# Fitting a minibinder to a DUF721 protein

A phenylalanine, with its flat, oily ring, sits between an arginine and a glutamate on a helix of the target, a DUF721 domain-containing protein from a Gammaproteobacteria bacterium. The binder is a helical miniprotein of 93 residues. Every structure here, and every gain, loss or tie, is computed rather than measured.

Target sequence: MVMKKISSFIPKHVVNKKDIISNIQIILKHISAHEIKDGFQVISLKDGVLLIACKNPETATILRFEKRKYINEINLKSKECIDDIKIVVS

Starting binder: SEKAEKLMKLVLVVLKYLAKKLGLKSVSEKVIEKAKKWVAELAKKIEKKEEEEEEEEEDDEEYALKVLDEDLDKLKKFKEELEEEAKEEKESS

Predicted structure:
Amino acid sequence: MVMKKISSFIPKHVVNKKDIISNIQIILKHISAHEIKDGFQVISLKDGVLLIACKNPETATILRFEKRKYINEINLKSKECIDDIKIVVS
Amino acid sequence: SEKAEKLMKLVLVVLKYLAKKLGLKSVSEKVIEKAKKWVAELAKKIEKKEEEEEEEEEDDEEYALKVLDEDLDKLKKFKEELEEEAKEEKESS
Repeated sequence: MVMKKISSFIPKHVVNKKDIISNIQIILKHISAHEIKDGFQVISLKDGVLLIACKNPETATILRFEKRKYINEINLKSKECIDDIKIVVS
Repeated sequence: SEKAEKLMKLVLVVLKYLAKKLGLKSVSEKVIEKAKKWVAELAKKIEKKEEEEEEEEEDDEEYALKVLDEDLDKLKKFKEELEEEAKEEKESS
């Protein structure tokens, strides 16, 4: 018996990892504070963990504090189910 | 210490961010003083831990981020204080 999330099959372009990353980046830029929206880049999604690179420690600190809010918004607005966000400063 | 300065910068960034979201013009001096005390205590704990272990080669800013990530619950307590201050400002409008 197949128990599938119907919404997970609708966007065929979501299978392409570049498109998935770009969509998540757009979502995060839309919901993030003005002070940090230009300070981060979504790098990858692997095993439910979203990797974000930040330009500076200030942006990283705000993202870490708001991590759960962003996870919830991404899972609500995208077809992905992410469990955690890992943040690095580069 | 240099690590304490970087920690305080990051804590202030979060506090100023929260104050802005709550409609406050600034972070009160009371909250800043409490944050300074907490950062100083945290920096002392870090120095003690380094004496017991080999020094890490991580950048001070990256290390400060790790320390803050471990103690996010304390930043949430500061958020609660800022929320109370925002209630007082709404009353005075």

The starting design, which has no reliable modelled position on the target, is the first running best. All substitutions are in the binder.

## K20E

What does reversing a charge in helix 1 with K20E do?

Prediction: The candidate ranks worse and is dropped. Neither lysine nor glutamate yields a dependable pose, so contacts cannot explain why.

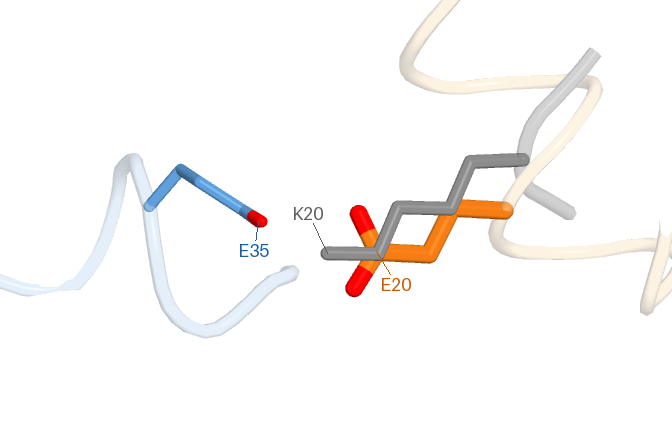
K20E near target Glu35, with the old side chain gray, the new one orange and target residues blue. The close-ups each come from a single predicted structure, whose polar contacts are dashed; the text counts only contacts that most of the models share.

## V14N, L18V, L65E

How does the binder fare with V14N and L18V in helix 1, plus L65E in helix 3?

Prediction: It is a poorer predicted binder. Two hydrophobic side chains turn polar and another shrinks, but the pose remains uncertain and none can be singled out.

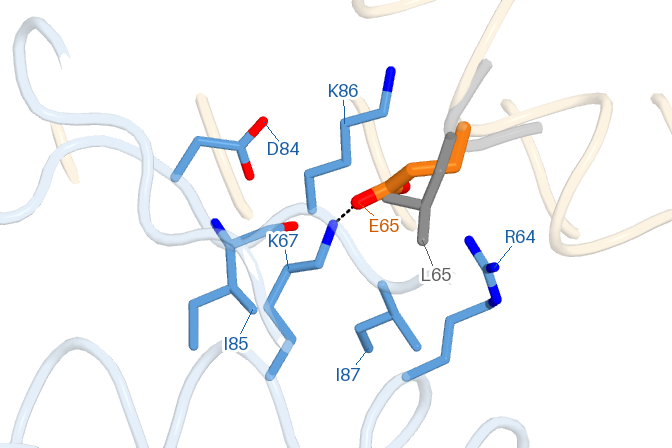
L65E with target Arg64, Lys67 and Asp84 to Ile87, the old binder overlaid on the new pose.

## L75M

What follows from L75M in helix 4?

Prediction: Predicted affinity is lower. Methionine is hydrophobic like leucine, though unbranched and more flexible; there are no trustworthy contacts to show whether that matters.

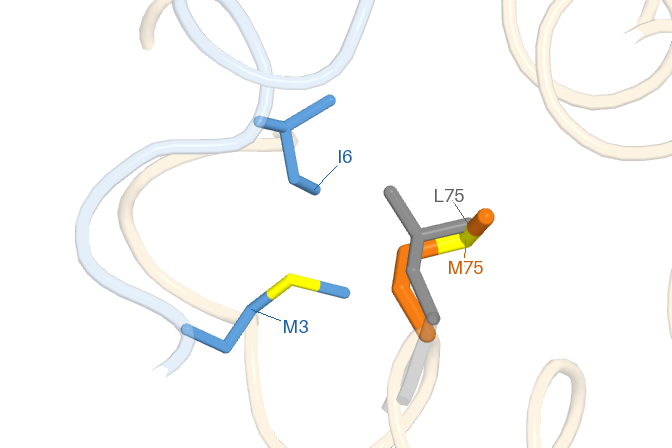
L75M with target Met3 and Ile6, the old binder overlaid on the new pose.

## L65T, L75Y, K79T

What if L65T in helix 3 accompanies L75Y and K79T in helix 4?

Prediction: The combination is expected to hurt. Threonine's branching near the backbone generally suits helices poorly, but with the pose unresolved the cause stays open.

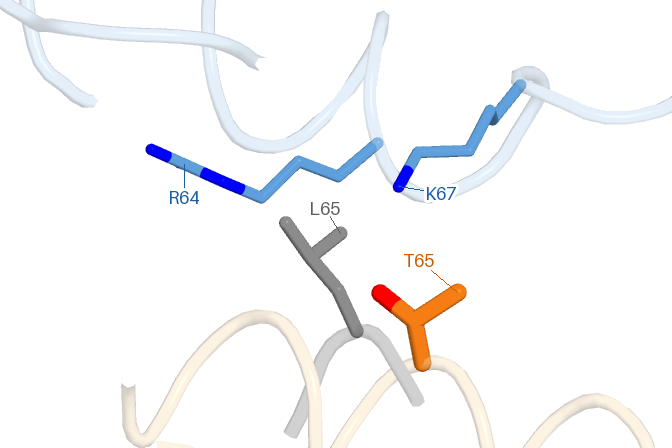
L65T with target Arg64 and Lys67, the old binder overlaid on the new pose.

## L18G

How does removing a helix 1 side chain with L18G play out?

Prediction: This candidate is predicted to bind worse. It has no settled pose to inspect, though glycine may cost both hydrophobic surface and helix stability.

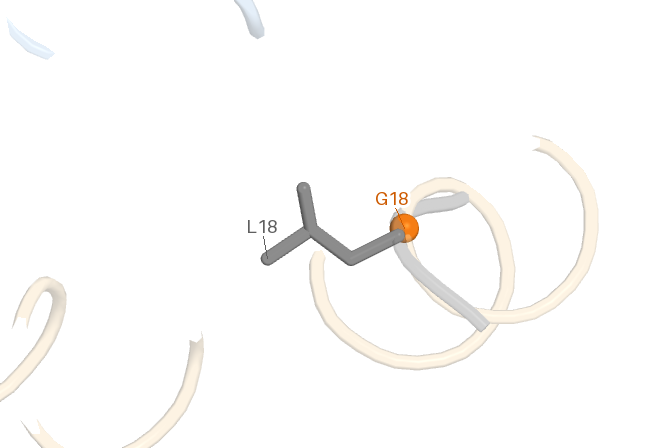
L18G, the old binder overlaid on the new pose, with no target residue near enough to draw.

## L18M

And L18M at the same position?

Prediction: It ranks about the same, and Leu18 stays. Placement is still uncertain, but methionine may preserve the hydrophobic bulk that glycine lacks.

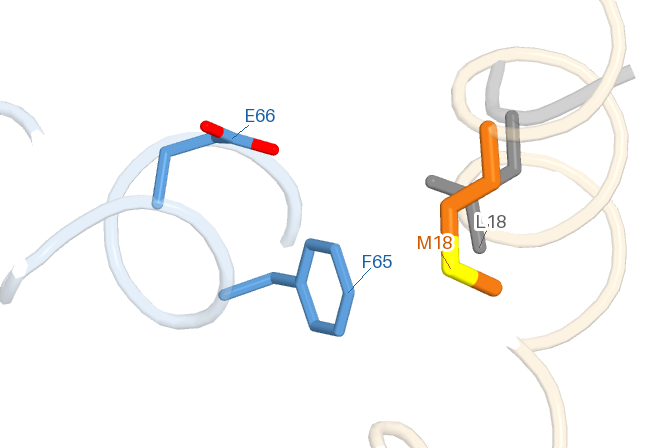
L18M with target Phe65 and Glu66.

## E61M

What happens when E61M replaces an acid in helix 3 with a hydrophobic chain?

Prediction: Predicted affinity is essentially unchanged. Met61 rests against target Pro57, whereas Glu61 has no reliable placement. That contact brings no clear advantage, and the substitution is not kept.

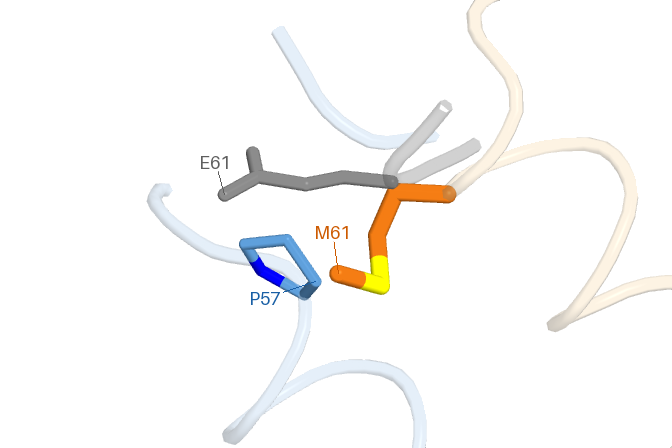
E61M with target Pro57.

## L65Q, D69L, L72F

What comes of L65Q and D69L in helix 3, together with L72F in helix 4?

Prediction: The candidate ranks worse. The substitutions redistribute polar and hydrophobic surface without producing a credible pose, and their separate effects are unknown.

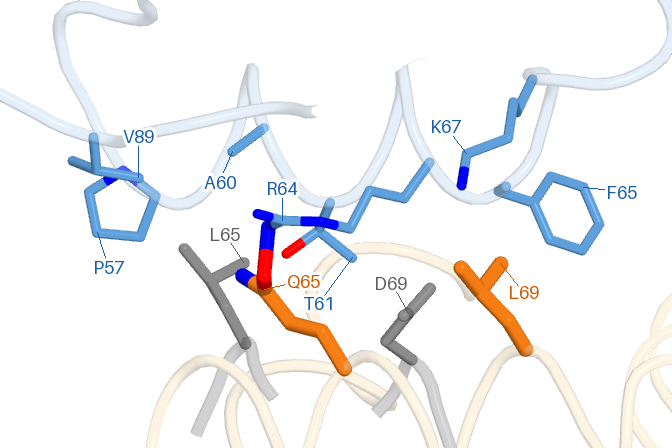
L65Q and D69L with target Pro57, Ala60, Thr61, Arg64, Phe65, Lys67 and Val89.

## V14E, L18K, E61T

How do V14E and L18K in helix 1 fare alongside E61T in helix 3?

Prediction: They make a poorer predicted binder, so the starting design remains the running best. Charging two hydrophobic positions may be costly, but no dependable contacts support that inference.

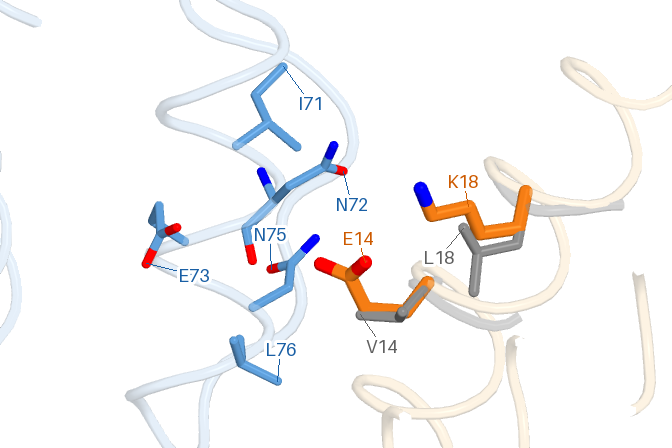
V14E and L18K with target Ile71, Asn72, Glu73, Asn75 and Leu76, the old binder overlaid on the new pose.

## K6R, L10T, K20R

What is the effect of K6R, L10T and K20R, all along helix 1?

Prediction: The candidate is predicted to bind better and becomes the running best. Where no pose was reliable before, binder Arg6 now lies against target Pro57 and forms a salt bridge with Glu58. Binder Thr10 touches those same residues. Farther along, binder Arg20 meets target His34 and pairs with Glu35 in a loop.

Arginine keeps lysine's positive charge while offering more hydrogen-bond donors, so the pair may anchor the helix to the target's acids. That would fit the poorer result with glutamate at position 20, but credit belongs to all three substitutions as a group.

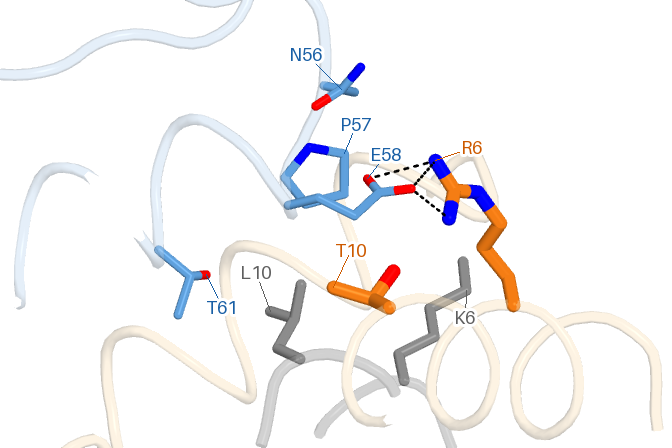
L10T and K6R with target Asn56, Pro57, Glu58 and Thr61.

## L72F

With those three carried forward, what does L72F alone do in helix 4?

Prediction: Predicted affinity is far higher, and this is the new running best. Leu72 touches target Phe65; Phe72 reaches Arg64 as well. An aromatic ring can plausibly pack against both another ring and the long arginine side chain.

Elsewhere, binder Tyr17 gains contact with target Glu35, and binder Asp69 makes a backbone hydrogen bond with target Arg64, while binder Lys76 leaves Phe65. L72F also belongs to the earlier, lower-ranked trio with L65Q and D69L, so a group's result need not describe each member.

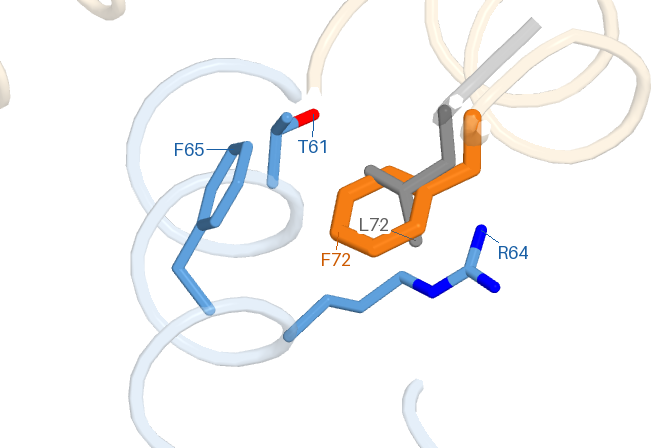
L72F with target Thr61, Arg64 and Phe65.

## E62Q

What does neutralizing a helix 3 charge with E62Q do?

Prediction: It ranks about level and is not adopted. Binder Glu62 has no persistent target contact, and Gln62 only grazes target Val89, suggesting a peripheral position. Binder Asp69's backbone hydrogen bond with Arg64 disappears at no evident cost.

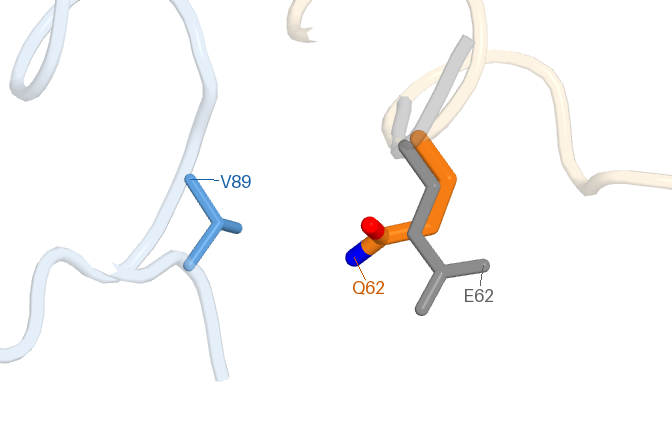
E62Q with target Val89.

## L75Q

How does the polar substitution L75Q fare in helix 4?

Prediction: The candidate is a far poorer predicted binder, and Leu75 stays. Leucine sits against target Phe65; with glutamine, the pose is no longer reliable. An amide probably makes a poor cover for that ring. Since methionine also ranks worse in the starting design, leucine's shape may matter along with its hydrophobicity.

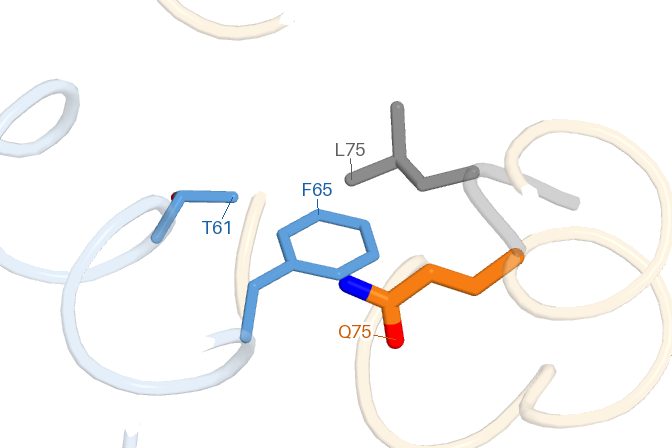
L75Q with target Thr61 and Phe65, the variant overlaid on the earlier design's pose.

## F72V

What happens when F72V puts a smaller hydrophobic residue in helix 4?

Prediction: It ranks far worse and is discarded. Phe72 contacts target Arg64 and Phe65, but Val72 holds no lasting contact. Binder Val14 also loses Phe65, and Asp69 loses its backbone hydrogen bond with Arg64. A new hydrogen bond from binder Thr10 to target Glu58 does not compensate. Reach seems to matter here, with valine too short, leucine intermediate and phenylalanine best of the three.

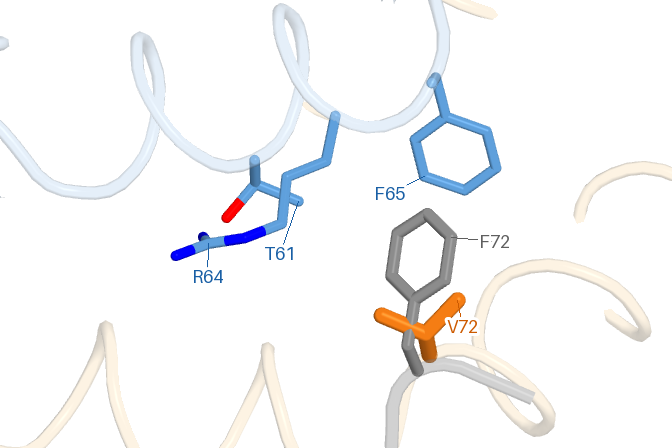
F72V with target Thr61, Arg64 and Phe65.

## V14L

What about lengthening a helix 1 side chain with V14L?

Prediction: Predicted affinity is much lower, so Val14 stays. Valine touches target Thr61 and Phe65, and leucine adds Ile62. However, binder Tyr17 loses contact with target Glu66, and binder Leu18 with Phe65. The larger side chain may act as a wedge, gaining a contact while displacing its neighbours.

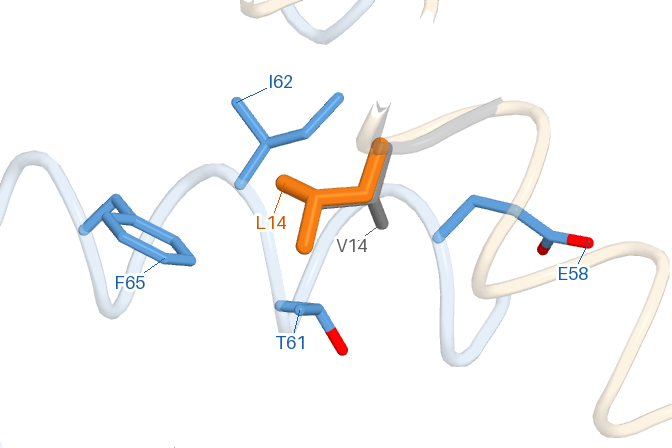
V14L with target Glu58, Thr61, Ile62 and Phe65.

## L65N

What does the small amide of L65N do in helix 3?

Prediction: The candidate is a better predicted binder and becomes the running best. Binder Leu65 touches target Val89, on a strand. Asn65 keeps that contact, adds Pro57 and hydrogen-bonds to Arg64, while binder Asp69's backbone hydrogen bond with Arg64 is lost.

A short polar side chain may suit this partly polar spot. Glutamate, threonine and glutamine appear here only in lower-ranked combinations without reliable poses, so the result does not establish that any polar residue will do.

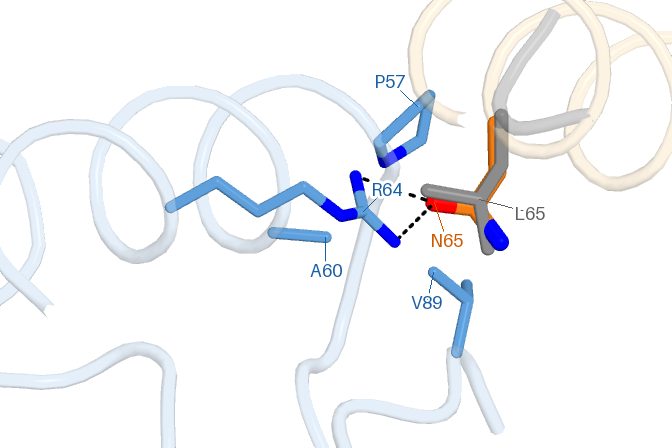
L65N with target Pro57, Ala60, Arg64 and Val89.

## The resulting design

The overall best carries K6R, L10T, K20R, L65N and L72F. It ranks far better than the start, and its interface is predicted with confidence.

Final binder: SEKAERLMKTVLVVLKYLARKLGLKSVSEKVIEKAKKWVAELAKKIEKKEEEEEEEEEDDEEYANKVLDEDFDKLKKFKEELEEEAKEEKESS

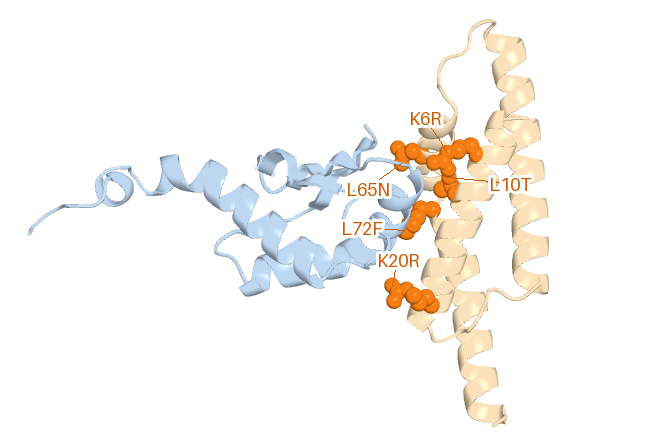
The whole final complex, with the target pale blue, the binder pale orange and side chains that differ from the start as orange spheres.

## What this target wants

The predictions favor a close hydrophobic fit around target Phe65, supplied by binder Val14, Leu18, Phe72 and Leu75, with Lys79 also touching the ring. They prefer a compact side chain at 14, an aromatic ring at 72 and leucine at 75.

Polar partners surround this patch in the model. Binder Arg6 and Arg20, introduced together with Thr10, pair with target Glu58 and Glu35. Binder Tyr17 spans target Ala33, Glu35 and Ile62 and hydrogen-bonds to Glu66. Target Arg64 takes a hydrogen bond from binder Asn65 and a salt bridge from Asp69. Tyr17 and Asp69 are never varied alone, and binder Lys21 remains close to the like charge of target Lys69, an untested possible weakness.

The predictions argue against enlarging Val14, shrinking Phe72, making Leu75 polar and, less firmly, placing glycine at 18 or an acid at 20. They favor new contacts that leave the packing around target Phe65 intact.